The target is a bacterial flavin reductase like domain-containing protein.

Target sequence: MHKTIEPKIFYFGTPVVLISTLNENGTPNLAPMSSAWWLNQSCMLGMSENSQTVTNLIRERECVLNLPSAALVCSVDKLALTTGKRHILEEKRNMGYEYVEDKFNRANLTAGFAQLVKAPVVNECLVQLEAIVKNIHSFDEPSAIKAIEMKIIKTHIDESILVKGKKNYIDPEKWKPLIMNFCDFFSLGGKIHPSRLAKPFISQYDND

Starting antibody Fv, numbered sequentially along each chain: VH: QVQLQQSGAELVKPGASVKLSCKASGYTFDDYWMNWVRQRPEQGLEWIGWIFPNNGETQYNEKFKGKATLTTDTSSSTAYMQLSRLTSEDSAVYFCARNLASSAFDYWGQGTLVTVSA VL: DIVMTQSPATLSVTPGDRVSLSCRASQSSRKYLHWYQQKSHESPRLLIKYDSRLESGIPSRFSGSGSGSDFTLSINSVEPEDVGVYYCQNNKGLRVTFGAGTKLELK

The two are predicted to dock like this:
Amino acid sequence: MHKTIEPKIFYFGTPVVLISTLNENGTPNLAPMSSAWWLNQSCMLGMSENSQTVTNLIRERECVLNLPSAALVCSVDKLALTTGKRHILEEKRNMGYEYVEDKFNRANLTAGFAQLVKAPVVNECLVQLEAIVKNIHSFDEPSAIKAIEMKIIKTHIDESILVKGKKNYIDPEKWKPLIMNFCDFFSLGGKIHPSRLAKPFISQYDND
Amino acid sequence: QVQLQQSGAELVKPGASVKLSCKASGYTFDDYWMNWVRQRPEQGLEWIGWIFPNNGETQYNEKFKGKATLTTDTSSSTAYMQLSRLTSEDSAVYFCARNLASSAFDYWGQGTLVTVSA
Amino acid sequence: DIVMTQSPATLSVTPGDRVSLSCRASQSSRKYLHWYQQKSHESPRLLIKYDSRLESGIPSRFSGSGSGSDFTLSINSVEPEDVGVYYCQNNKGLRVTFGAGTKLELK
């Protein structure tokens, strides 16, 4: 029996992304989010224009999109209600946000060098995606939300989650993403069915 | 394997225009910014501007606004710079060079000599 | 735009010398400072990016240091093939400026 409701949040099982960017003074910033979707070699991010991450993306035009495994949930949660902006809007302060200068230290995570961009990778993330900003769009006006179009230019995958003997294929039984499901963090359950919708794309990658 | 191949030397008269090309190969052209740099005889390097082929966005050194116009043809992976109303002060070697946003210029073209002479 | 001041303008050296080239930015520029070498009749070549990261294929005798607004390119044992002009570059704010260059020549 369906009921009509007015939910405050629309996260119905979305992967968590840790976005690393550089501040103007060359120090790193790190922020979690789940408002991301992927198509081809592109990613669309939905983020508040008031965030340090968006400020850095507008200025630097690059980032690393790090995907945490479920095992990193404690580190990800340590970043909750933190901002890299020294000046905190009253709305955010009322929500309990605090300024944190060293987000990597706060999360007990380590920064590493990316190959192409100057923003760091998160060493503990098994998936690290170097990306550039293609376009920035206003989203859902008059809200202070930006839709940020990213192009993935380099993909780093930890070998522990690759399919043995296949160059470009992640093993979906080994990759255990951290999931935001409504208001809580989840891991994936087990595989329940192969996907016939994915068959054409799998055949393309098998030729590598 | 990344290569930026620039067009050949130009000899032009004062007041004319010239269009220089920079053909890229060995990488995804749309993902990188293309910069142009002037070097007059016995002089240093002067940044002219960049173009981002993905969306056509440009930025110019104020000194070259109205002098230089940057365009691209993504189907041929070629960047262009048009120089207008040439004077003898525009006689120089012109380089193209790529980067990622604020990163360093990792690959440069070989340069194109432009000589403006009556 | 950020003004880049290089010194000295010319540096005369003997092979084997340890040399340092200075570059000063008019604003704090950490992670925006790059170094290039240009030999006679050639295109510039990237040596150092992001203040101090050595570009692949560049000899280890080259190093970059500094932070804030003062940067140094060092060559710990000059070779004859190092003759040329060295430029620092700042690209903070996606706007590019070069220093005037330091000419390295043999005595």

Every structure and binding outcome here came from computation, and none was measured.

## Step 1: VL Y32F

VL Y32, in CDR-L1, hydrogen-bonded to the target's E60 and packed against it. If I had to sum up the prediction for Y32F in a word, it would be neutral, so the starting design remained the baseline. The phenylalanine lay against target L22, E60 and K118, and the VL G93 backbone picked up a hydrogen bond to E60. Together these may have offset the missing hydroxyl.

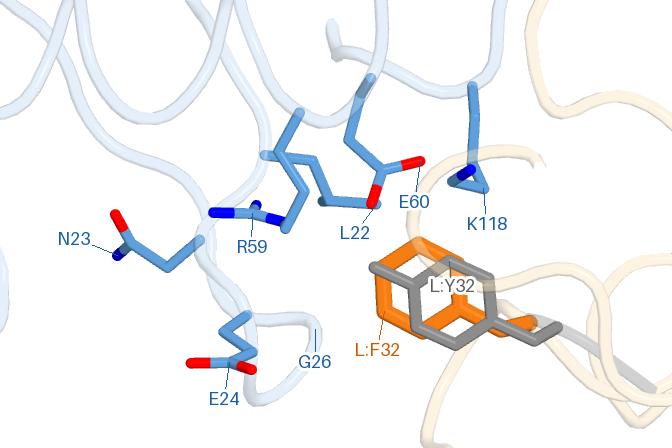
VL Y32F near target L22, E60 and K118, with the old side chain gray, the new one orange and target residues blue. Throughout, dashed lines are the polar contacts of just the one model drawn; only those that persist from model to model count as bonds in the text.

## Step 2: VH E57D and L100P

VH E57 in CDR-H2 formed a salt bridge with target R61, while VH L100 in CDR-H3 packed against target L116 and I153. I flagged E57D with L100P as probably far looser than the baseline, and neither was kept. The complex could not be modelled reliably. A shorter acid might fall short of R61 and proline might distort the loop, but the blame could not be divided.

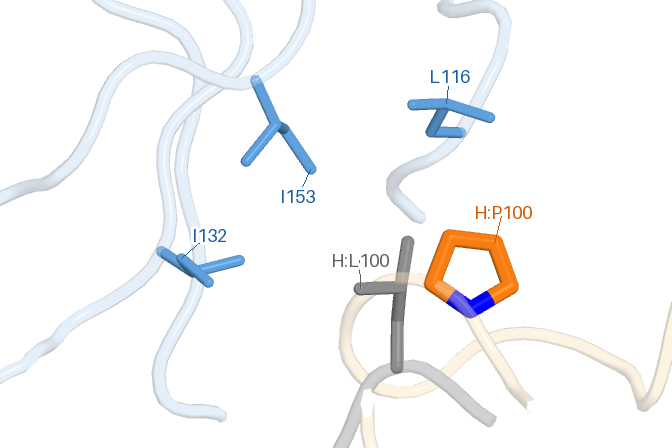
VH L100P beside target L116, I132 and I153.

## Step 3: VH W33F

VH W33, in CDR-H1, rested against target R61. Relative to the baseline, W33F made the predicted interaction neither stronger nor weaker, and tryptophan stayed. The smaller ring only grazed R61. Nearby, VH D30 and N54 gained hydrogen bonds to target K134 while the packing around I132 and I153 shifted, so gains and losses may have cancelled.

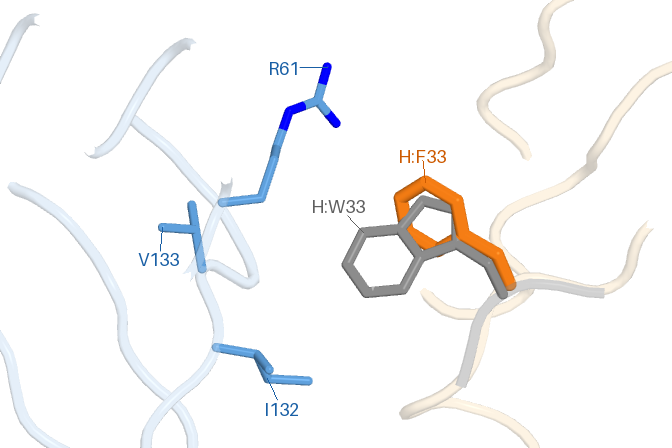
VH W33F with target R61, I132 and V133.

## Step 4: VH F52M

VH F52, in CDR-H2, packed on I132 in a target strand. In short, F52M was predicted to be much worse, and it was dropped. Methionine made only a glancing contact with target K134, and VH N54 lost its hydrogen bond to that lysine. I suspect a rigid ring supported this part of the interface in a way that a flexible chain could not.

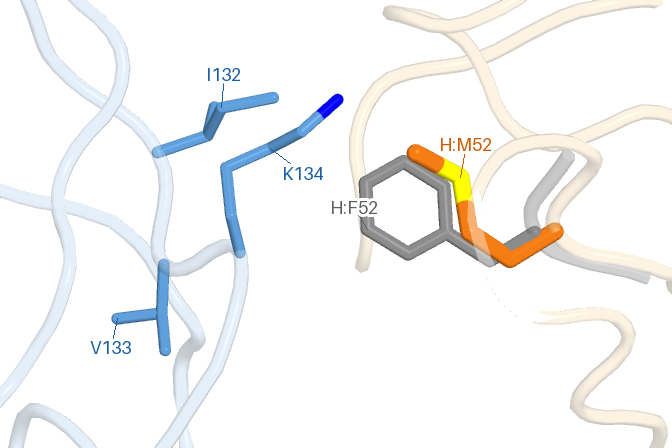
VH F52M next to target I132, V133 and K134.

## Step 5: VH S102Q

VH S102, in CDR-H3, hydrogen-bonded to target E60 and K118. I marked S102Q as probably looser than the baseline, which stood. Glutamine still bonded to E60 and reached the target's R59 backbone, but the link to K118 went, as did the VH N54 bond to K134. The short serine seemed better sized to bridge the acid and the lysine.

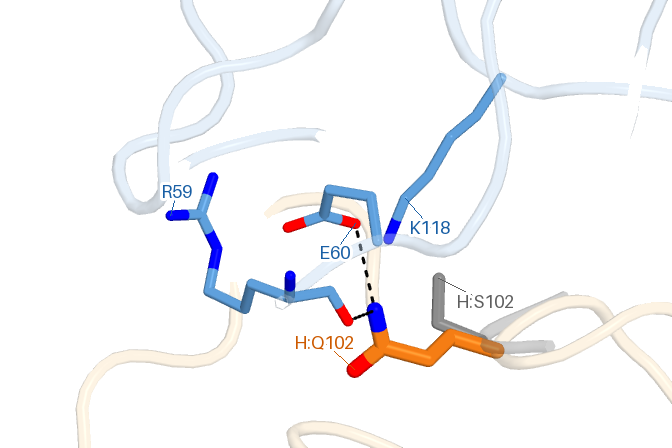
VH S102Q among target R59, E60 and K118.

## Step 6: VH E57P and VL Y50D

VH E57P replaced the salt-bridge partner of target R61, and VL Y50D replaced a CDR-L2 ring that packed on target K118. Against the baseline, the pair made the predicted interaction far weaker and was discarded. No dependable binding mode emerged. Both substitutions at VH E57 had now fared badly, which hinted that the glutamate mattered, though neither had been tested alone.

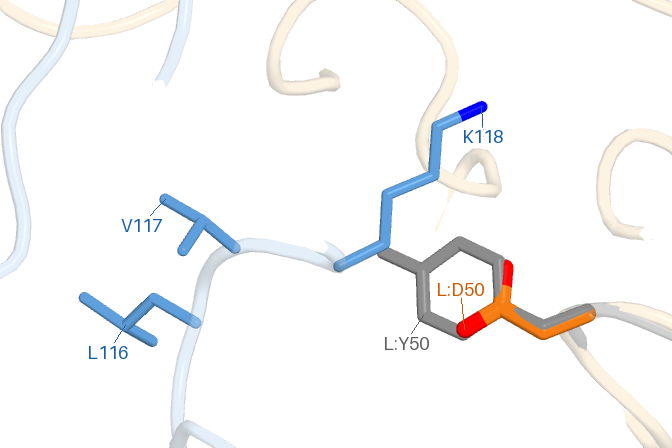
VL Y50D, laid onto the earlier design's pose, near target L116, V117 and K118.

## Step 7: VL R53K

VL R53, in CDR-L2, lay against target F113. My one-word summary of the prediction for R53K would be worse, so arginine stayed. Lysine traded that packing for a hydrogen bond to the target's A114 backbone, and the VH N54 bond to K134 was lost. Since the charge was unchanged, arginine's flat guanidinium group may have been the useful feature.

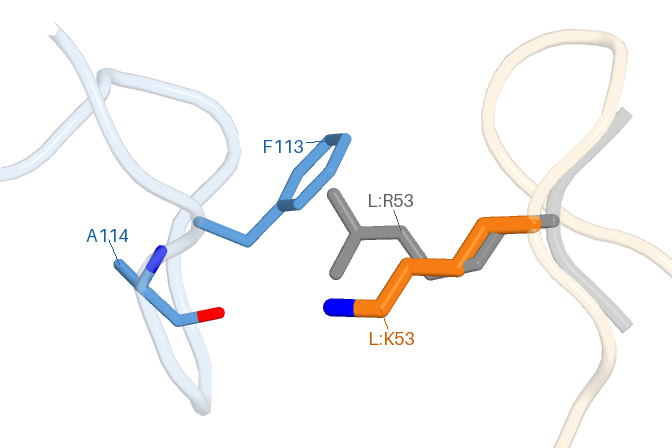
VL R53K beside target F113 and A114.

## Step 8: VH Y32I and A101K

VH Y32 in CDR-H1 only brushed target L116, whereas VH A101 in CDR-H3 packed on target R61. I flagged Y32I with A101K as likely to bind far more loosely than the baseline, and both were left behind. There was no trustworthy complex to inspect. A long, positive lysine beside R61 could bring crowding and repulsion, although the lost tyrosine could also have been responsible.

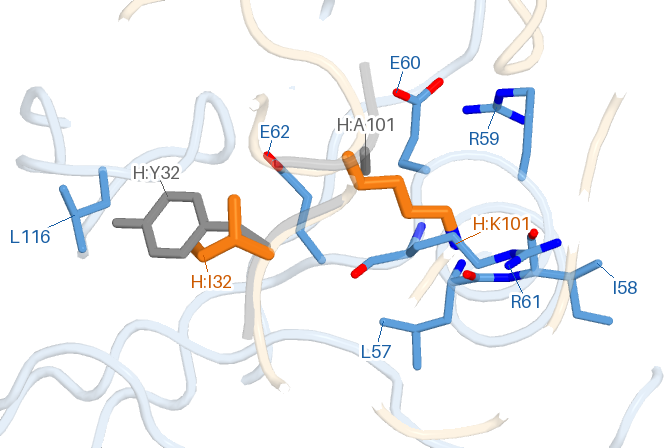
VH A101K and Y32I, laid onto the earlier design's pose, with target E60, R61, E62 and L116.

## Step 9: VH Y32D

This step changed only VH Y32, with its marginal contact to target L116. Compared with the baseline, Y32D made the modelled interaction far weaker and was rejected. The antibody found no convincing placement, which so small a lost contact did not explain. Perhaps the ring shaped the antibody's own loops, a role that neither aspartate nor isoleucine would fill.

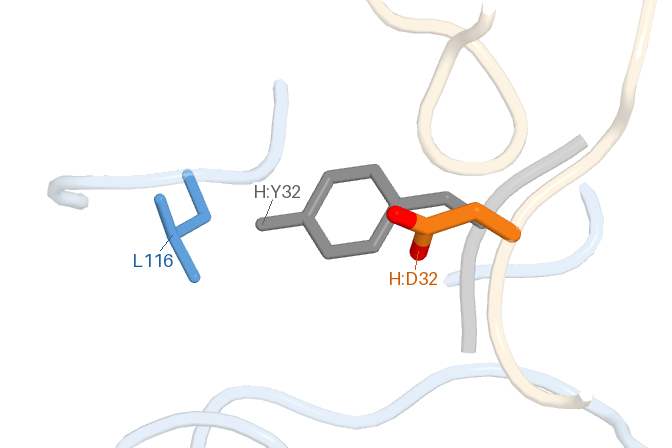
VH Y32D near target L116.

## Step 10: VH A101I

VH A101 had its methyl group against target R61. Put briefly, A101I was predicted to be much worse, and alanine was retained. Again the binding mode was unresolved. Isoleucine adds bulk without charge, so limited room was the simplest inference, and that would also fit the earlier lysine variant.

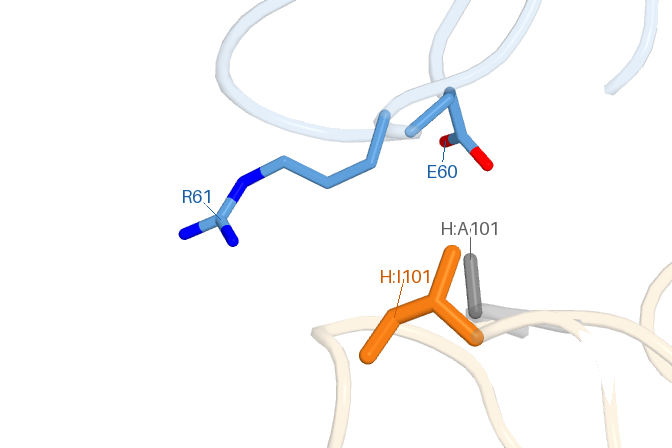
VH A101I beside target E60 and R61.

## Step 11: VH D31N and VL Y50V

VH D31, in CDR-H1, formed a salt bridge with target K151 and packed on I153, while VL Y50 leaned on target K118. I marked D31N with Y50V as probably tighter than the baseline, and this design took its place. Asparagine hydrogen-bonded to K151 and still touched I153, valine still packed on K118, and VH A101 lost its contact with R61. Neither the charge nor the ring appeared essential, but the contacts did not explain the gain or show which change earned it.

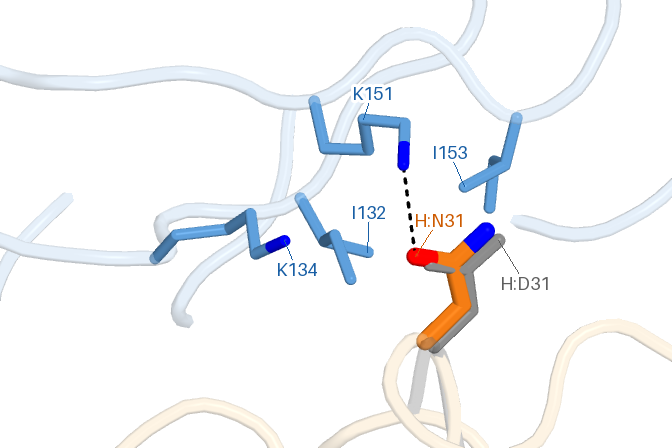
VH D31N with target I132, K134, K151 and I153.

## Step 12: VH D30T and VL R30G

VH D30 in CDR-H1 sat at the edge of contact with target K134, and VL R30 in CDR-L1 packed on target G26. Relative to the new baseline, D30T with R30G weakened the predicted interaction, and neither went forward. The threonine's backbone bonded to K134, but glycine made no lasting contact. Despite added contacts from VH N31, F52 and A101, losing either the acid near K134 or the packing on G26 may have cost more.

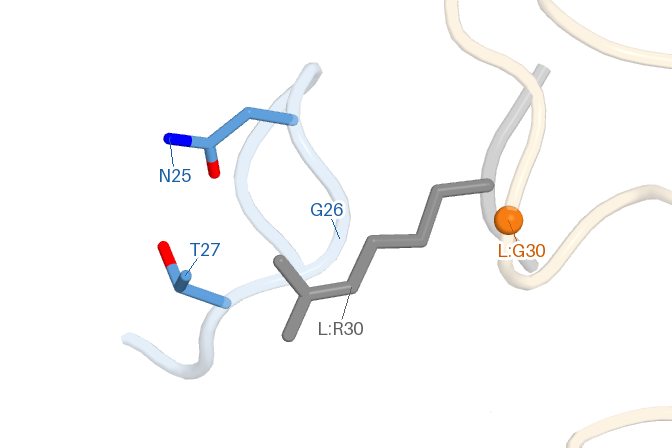
VL R30G by target N25, G26 and T27.

## Step 13: VH N31R

VH N31 hydrogen-bonded to target K151 and lay against I153. If I had to sum up the prediction for N31R, it would be far worse, so asparagine stayed. No reliable pose was found. Aspartate and asparagine had both fitted here, suggesting that arginine was too long, or too positive for a site flanked by target K134 and K151.

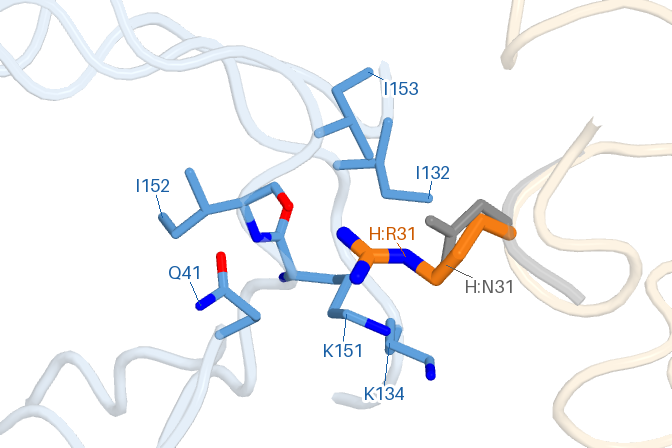
VH N31R, laid onto the earlier design's pose, near target K134, K151 and I153.

## Step 14: VL Y32E

In this baseline, VL Y32 hydrogen-bonded to target E60 and packed on E60 and K118. I flagged Y32E as probably looser, and it was not adopted. The glutamate put a negative charge close to E60, and the VH contacts around I132 and K134 rearranged. Since phenylalanine had been tolerated, repulsion and loss of the ring were likelier causes than loss of the hydroxyl.

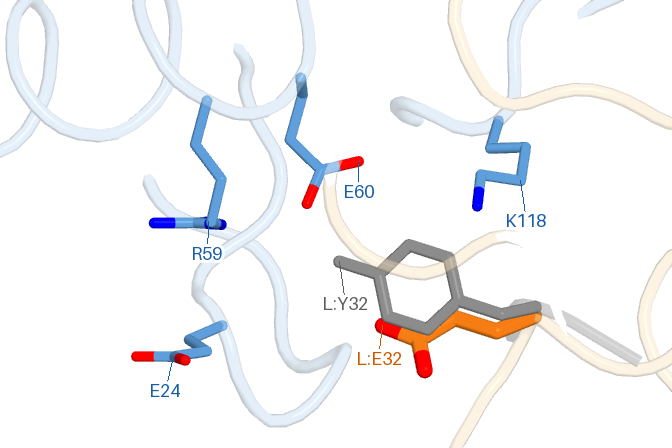
VL Y32E among target E24, R59, E60 and K118.

## Step 15: VH D30N and VL L94N

VH D30 was barely within reach of target K134, and VL L94 in CDR-L3 packed on target R61. Against the baseline, D30N with L94N gave a weaker predicted interaction, and both were set aside. VH N30 bonded to K134 through its backbone and VL N94 to the target's R59 backbone, while VH N55 lost its bond to the K134 backbone. The new bonds may not have repaid the lost leucine packing, though this step also shared the removal of VH D30 with step 12.

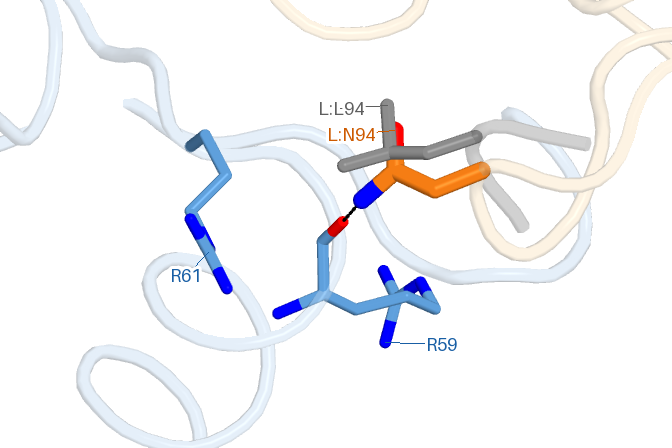
VL L94N beside target R59 and R61.

## Step 16: VH W33Y

VH W33 still packed against target R61. In a word, the prediction for W33Y was better, and it joined the baseline. Tyrosine hydrogen-bonded to R61, and because phenylalanine had been neutral in the earlier background, the hydroxyl was the likely source of the gain. VH D30 and N31 also gained bonds to target K134, and N31 moved from I153 to I132, while VH F52 came off I132 and VH L100 off L116.

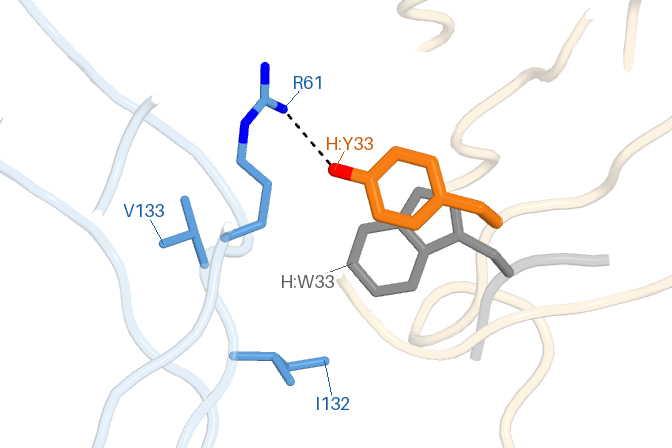
VH W33Y with target R61, I132 and V133.

## Step 17: VH N54Y

VH N54, in CDR-H2, packed on target K134 and hydrogen-bonded to its backbone. I marked N54Y as probably tighter than the baseline, and it was kept. Tyrosine packed on both K134 and E149 of the target and hydrogen-bonded to E149. Its longer reach probably helped, with the ring covering the lysine's aliphatic stem while the hydroxyl found an acid on the neighboring strand.

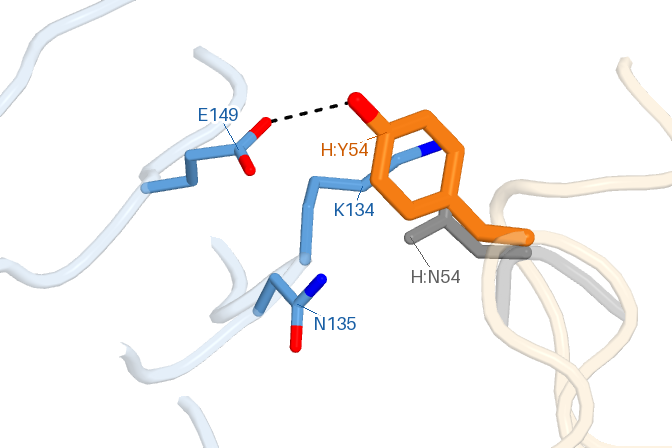
VH N54Y near target K134, N135 and E149.

## What this target wants

The best design was the one from step 17, carrying VH D31N, W33Y and N54Y with VL Y50V. It was predicted to bind far better than the start, with a confidently modelled interface.

Final sequence: VH: QVQLQQSGAELVKPGASVKLSCKASGYTFDNYYMNWVRQRPEQGLEWIGWIFPYNGETQYNEKFKGKATLTTDTSSSTAYMQLSRLTSEDSAVYFCARNLASSAFDYWGQGTLVTVSA VL: DIVMTQSPATLSVTPGDRVSLSCRASQSSRKYLHWYQQKSHESPRLLIKVDSRLESGIPSRFSGSGSGSDFTLSINSVEPEDVGVYYCQNNKGLRVTFGAGTKLELK

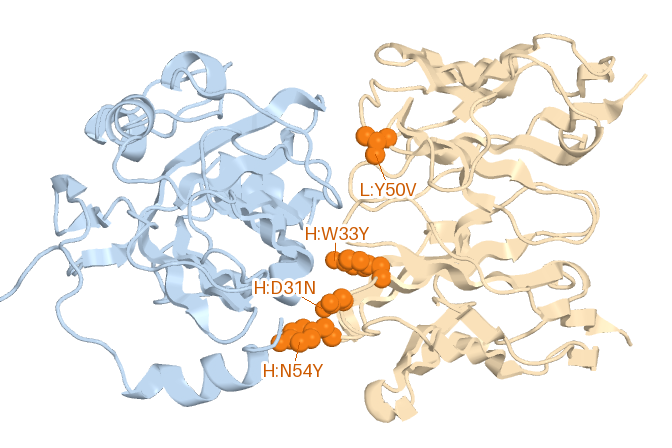
The final complex, with the target pale blue, the binder pale orange and the side chains that differ from the start as orange spheres.

Around target R61, the predictions favored a hydrogen-bonding tyrosine at VH 33 and a small alanine at VH 101. The salt bridge from VH E57 and the packing from VL L94 looked worth keeping, though neither was tested alone. Target E60 and K118 were best served by a short serine at VH 102 and an aromatic ring at VL 32, with valine sufficient at VL 50. Arginine was preferred to lysine at VL 53.

Along the target strands bearing I132, K134, E149 and I153, the predictions favored phenylalanine at VH 52, tyrosine at VH 54 and a compact polar residue at VH 31. In the final model, VH L100 supplied hydrophobic packing there and VH D30 formed a salt bridge with K134.

The predictions argued against an acid facing target E60, a long positive side chain near K134 and K151, and extra bulk at VH 101. They also argued against giving up the ring at VH 52 or at VH 32, even though the latter had hardly met the target.